Student: How does a nanobody grip a site that mixes exposed hydrophobic side chains with arginines and acidic loops? The target is the flagellar brake protein YcgR from Aquisalimonas.

Target sequence: MVEEGSAPEDGDRFTLTHQPDIVAVLRQLARRPELITAYFNQGRESINTAVVRVDPDRGELDLDPGPEPDVNRRALAAGSLVCMARENNVSVRFRVNTVREKESKDGTVFRAPLPDSLYRLQRREYFRVPTAVAKPVTCRIPTDDGETYTFRAMDLSLGGIGIIDASMDLSLSLRDVFSNCEVEIPGSSPLVMDLEVRNISRHMFRDGTVGRRVGLAFRNLSTNGSTLLQRYLQRLQIAQRSTQPDFD

Starting nanobody: QVQLQESGGGLVQPGGSLRLSCSASGSLSNSIFVGWYRQALGKQRELVANIFGGGYTHYIDSVKGRFTISRDNAKNMVYLQMNSLKPEDTAVYFCNARAPIPGNPGESVDYWGQGTQVTVSS

Tutor: It has to cover nonpolar surface while giving nearby polar groups partners. Every structure and outcome here is a model's prediction, untested by experiment. Numbering is sequential along each chain, and mutations are always the binder's.

Student: Is Y56F+H58F+P102R a predicted gain-of-binding mutant? In CDR2, Y56 rests on the target's V52, D106, G107 and V109; H58 and CDR3's P102 have no steady partners.

Tutor: Yes, it is predicted to gain binding, and becomes the current lead. F56 keeps those contacts and adds the target's D64, including a backbone hydrogen bond. F58 and R102 make no steady contact. Losing the hydroxyl may help the ring settle, but no mutation is isolated.

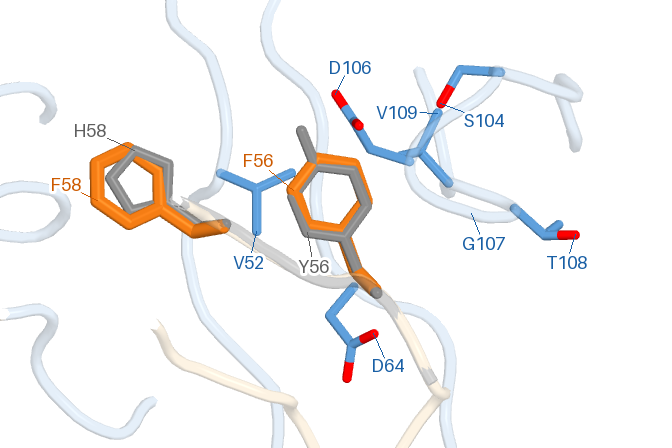
Y56F+H58F near the target's V52 and D64, with the old binder overlaid on the new pose, old side chains gray, new ones orange and target residues blue. Only one of the repeated predictions is pictured each time, with dashes for its possible hydrogen bonds; the text counts only contacts that most of the models share.

Student: Is N50E+G54R a gain, a loss or neutral? In CDR2, N50 grazes the target's R32 and P33, while G54's backbone hydrogen-bonds to its D64 and P65.

Tutor: A large predicted loss, with no reliable pose. Arginine may not fit where glycine brings the backbone so close, though the glutamate could also be responsible.

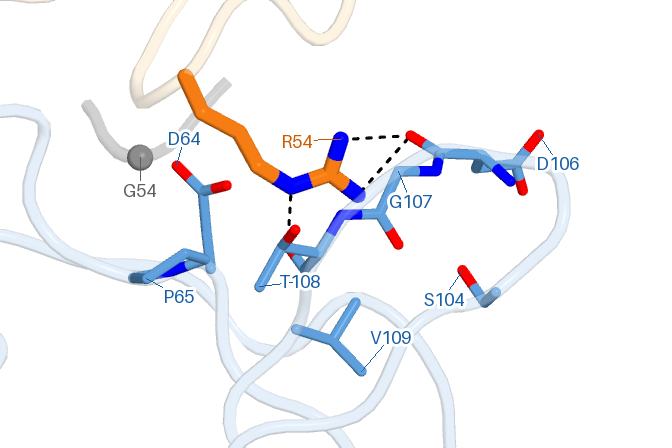
G54R beside the target's D64 and P65.

Student: Is R98Y+E107I predicted to bind more or less avidly than the current lead? In CDR3, R98 lies near the target's R32 and hydrogen-bonds to its P33 backbone; E107 lies against its R86.

Tutor: Far less avidly, by prediction, and no convincing pose emerges. Removing a like charge near the target's R32 sounds helpful, but losing R98's hydrogen bond or the acid beside the target's R86 may cost more.

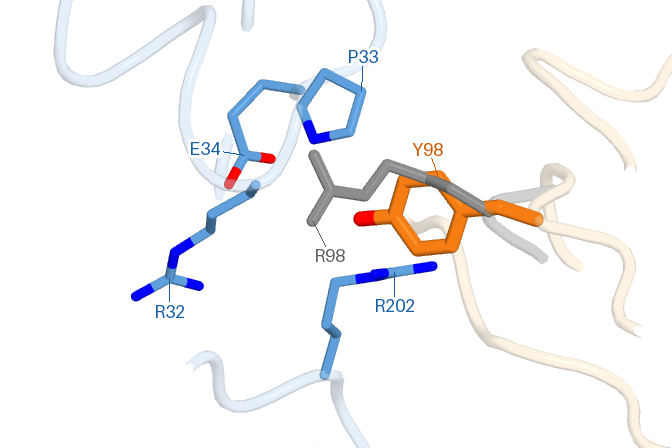
R98Y near the target's R32, P33 and E34.

Student: Should G53F+G54K+F56Q be avoided? All three original backbones hydrogen-bond to the target's D64, G54 also bonds to its P65, and F56 covers its V52.

Tutor: Yes, modelled binding drops sharply. F53 and K54 reach the target's P67 and P65, and Q56 bonds to its D106 backbone, but the pose shifts and all three bonds to D64 vanish. Bulk replacing the glycines probably displaces this turn.

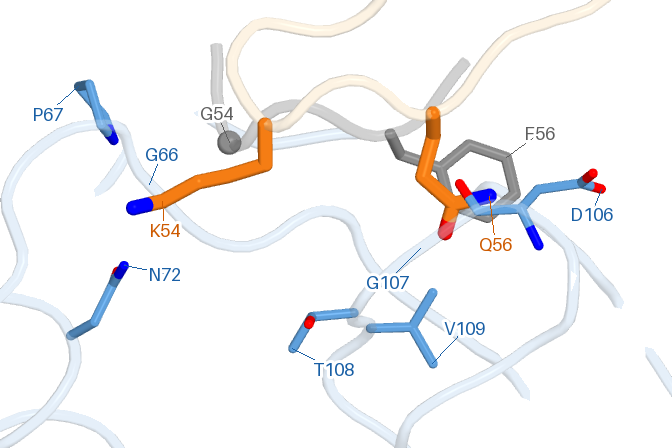
F56Q+G54K near the target's P67, D106 and V109.

Student: Is S31D+Y111V expected to gain binding? CDR1's S31 only brushes the target's N48, and CDR3's Y111 has no steady contact.

Tutor: No, predicted binding is about neutral, so the lead stays. D31 hydrogen-bonds to the target's N48 in a shifted pose, while V111 remains unengaged. An exposed hydrogen bond may simply replace one with water.

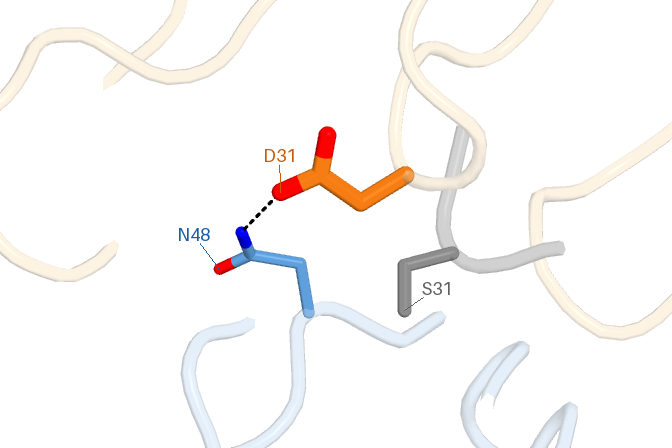
S31D beside the target's N48.

Student: How would you label F33P+P105Y+E107D? CDR1's F33 sits on the target's L35, T49 and A50, CDR3's P105 on its T37, Y39 and M84, and E107 on its R86.

Tutor: A predicted gain, making this the current lead. The binder's P33 keeps only the target's L35. Y105 spreads over the target's Y39, M84, P245 and F247, and D107 adds a salt bridge to its R123. As the pose shifts, S31 hydrogen-bonds to the target's N48. The ring and salt bridge plausibly outweigh the lost packing, though their shares are unknown.

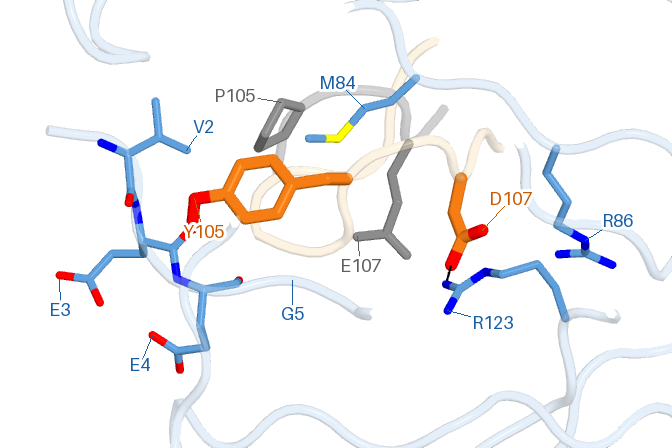
P105Y+E107D near the target's M84, R86 and R123, with the old binder overlaid on the new pose.

Student: Is F52K+G106L predicted to be more or less avid? CDR2's F52 covers the target's P33, T49 and A50; CDR3's G106 pairs backbone to backbone with its R86.

Tutor: Much less avid in the model, which finds no dependable pose. Lysine would put a charge on a largely nonpolar patch, although leucine may contribute too.

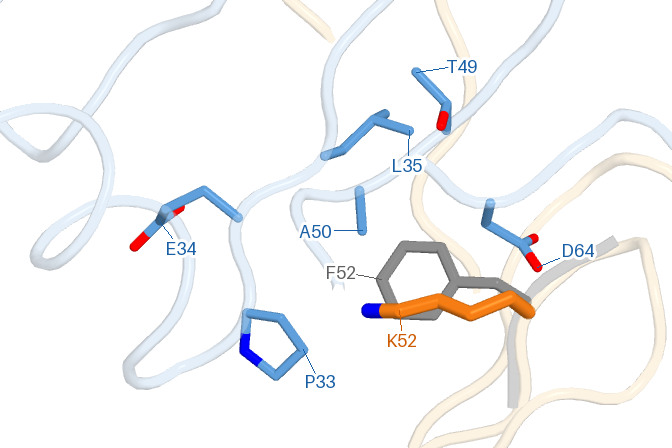
F52K near the target's P33, T49 and A50, with the mutant overlaid on the earlier pose.

Student: Is G53L+R102Q one to avoid? G53 now just skims the target's loop from D64 to P67, and R102 has no steady partner.

Tutor: Yes, predicted binding drops. L53 meets the target's G66 and P67 and bonds through its backbone to D64, but in a different pose; Q102 stays unengaged. These contacts don't explain the loss.

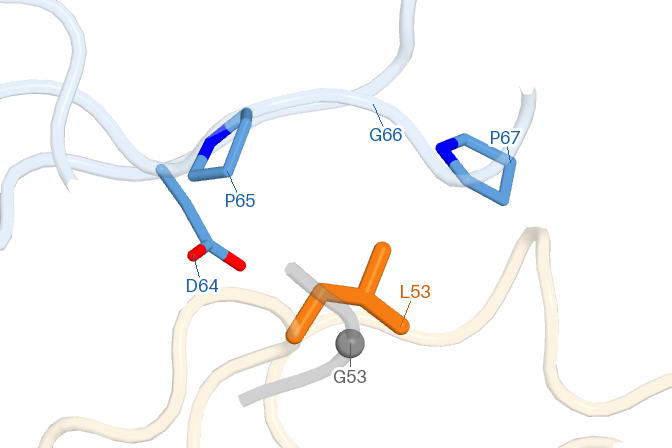
G53L beside the target's D64, P65, G66 and P67.

Student: Would N30D+F58L+P100A count as a gain? CDR1's N30 touches the target's P67, F58 now leans on its R31 and P33, and CDR3's P100 on its L35 and N48.

Tutor: No, it is expected to lose a great deal of binding. D30 and L58 lose contact, A100 hardly reaches, and the shifted pose breaks S31's bonds to the target's N48. Proline may have supplied both packing and loop stiffness.

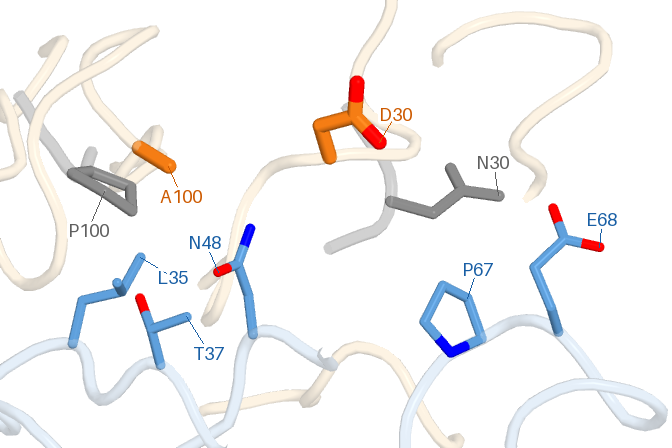
P100A+N30D near the target's L35, N48 and P67.

Student: Gain, loss or neutral for G53L+F58L+Y105L? G53 and F58 sit as before, and Y105 covers the target's Y39, M84, P245 and F247.

Tutor: Neutral by prediction, so nothing carries forward. L53 contacts the target's D64 and P67, L58 grazes its A30 and R31, and L105 keeps its Y39 and M84. Extra F52 packing in the shifted pose may compensate for losses. Neither G53L nor F58L is always harmful, then.

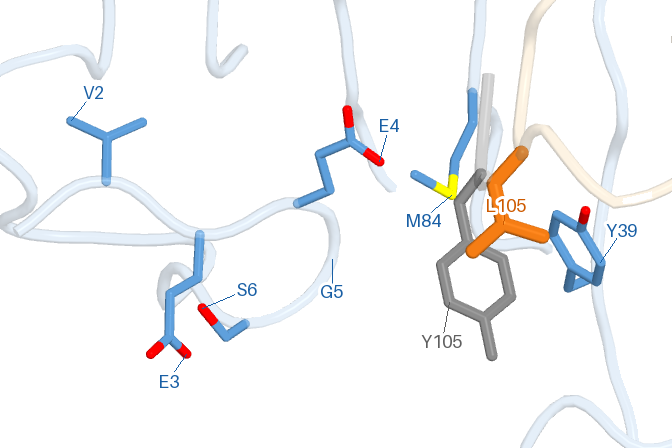
Y105L near the target's Y39 and M84.

Student: How avid is N30S+S31G+G106F expected to be beside the lead? N30 and S31 touch the target's P67, S31 bonds to its N48, and G106 to its R86 backbone.

Tutor: About equally avid, as computed. S30 and G31 nearly let go, while F106 keeps the backbone bond and lies along the target's M84 to R86, S91 and V92. A CDR3 gain may offset a CDR1 loss.

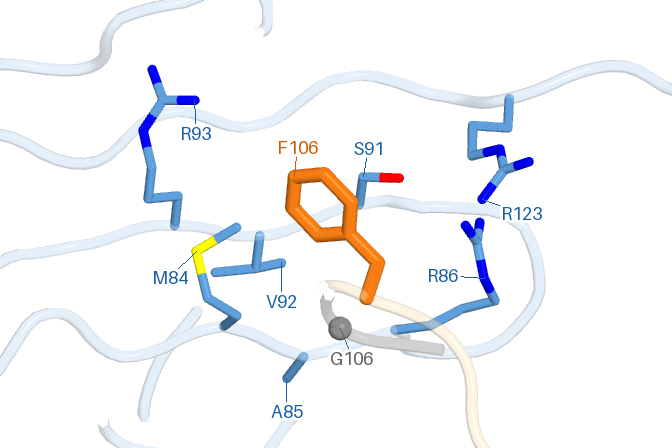
G106F among the target's M84, R86, S91 and V92.

Student: Should S27Y+A99R be avoided? CDR1's S27 has no steady contact, and CDR3's A99 merely brushes the target's L35.

Tutor: No, it boosts predicted binding and becomes the current lead. Neither new side chain adds a contact, but the pose shifts and Y105 trades the target's Y39 and M84 for its S91 and L121. The effect may be indirect, through loop shape.

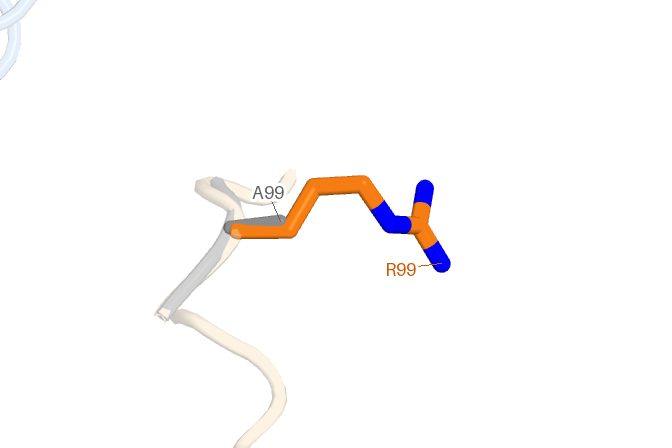
A99R, with no target residue close enough to draw.

Student: Does N50D+G103V+G106L gain predicted binding? N50 grazes the target's P33, CDR3's G103 its Y39 and M84, and G106 now only skims its M84 to R86.

Tutor: No, modelled binding falls steeply. The new residues make little or no contact, and in the shifted pose Y105 leaves the target's S91. The branched side chains may distort CDR3, though both mutants with an acid at binder position 50 also fare badly.

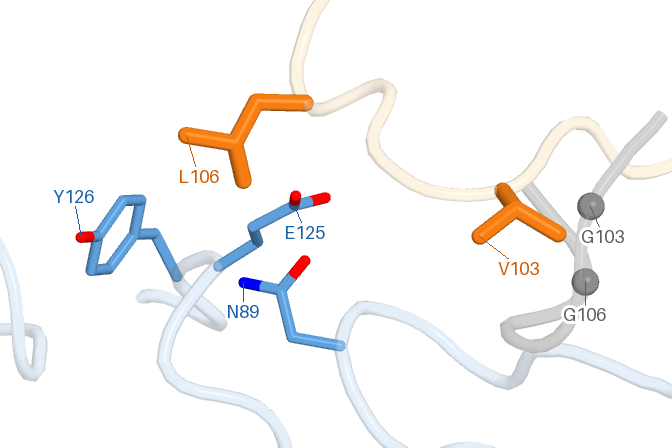
G106L+G103V near the target's N89, E125 and Y126, with the old binder overlaid on the new pose.

Student: What label fits F52L+G106Q+S108R? F52 still covers the target's P33, T49 and A50, G106 sits as before, and CDR3's S108 brushes its L35.

Tutor: A large predicted loss, without a credible pose. Leucine may not replace the ring's broad surface, but both F52 mutants also change G106, so the cause stays uncertain.

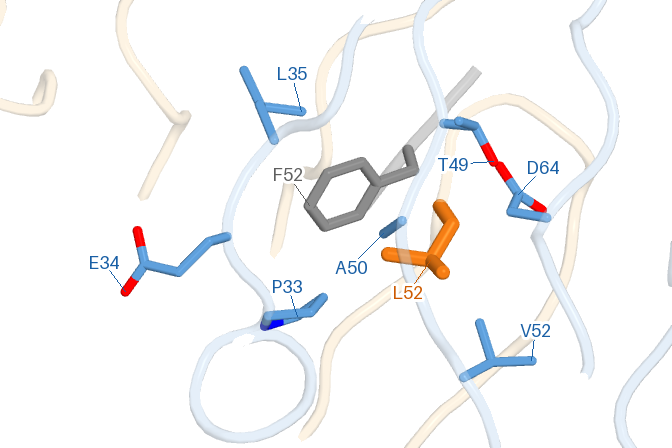
F52L near the target's P33, T49 and A50.

Student: Which design is best overall?

Tutor: The one carrying S27Y+F33P+Y56F+H58F+A99R+P102R+P105Y+E107D, predicted to bind far better than the start, with a confidently modelled interface.

Final sequence: QVQLQESGGGLVQPGGSLRLSCSASGYLSNSIPVGWYRQALGKQRELVANIFGGGFTFYIDSVKGRFTISRDNAKNMVYLQMNSLKPEDTAVYFCNARRPIRGNYGDSVDYWGQGTQVTVSS

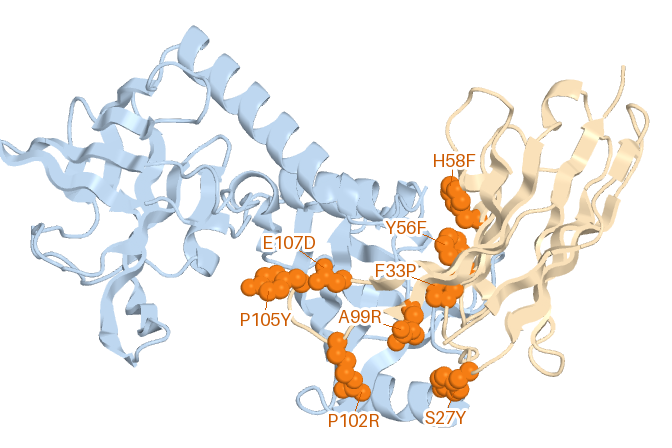
The final complex, with the target pale blue, the binder pale orange and side chains that differ from the start as orange spheres.

Student: So what does this target want?

Tutor: The predictions favor aromatic rings at binder positions 52, 56 and 58, covering the target's R31 to P33, A50 and V52, and glycine at 54, whose backbone meets its D64 and P65. The binder's P33, R98 and P100 gather around the target's L35, and S31 bonds to its N48. Binder position 105 suits a large side chain such as tyrosine, and 107 an aspartate between the target's R86 and R123.

They disfavor mutants that replace F52, R98 or P100, enlarge G54, put an acid at 50, or put leucine or glutamine at 106, where phenylalanine is tolerated. Because these mutations always come in combinations, each preference is an inference.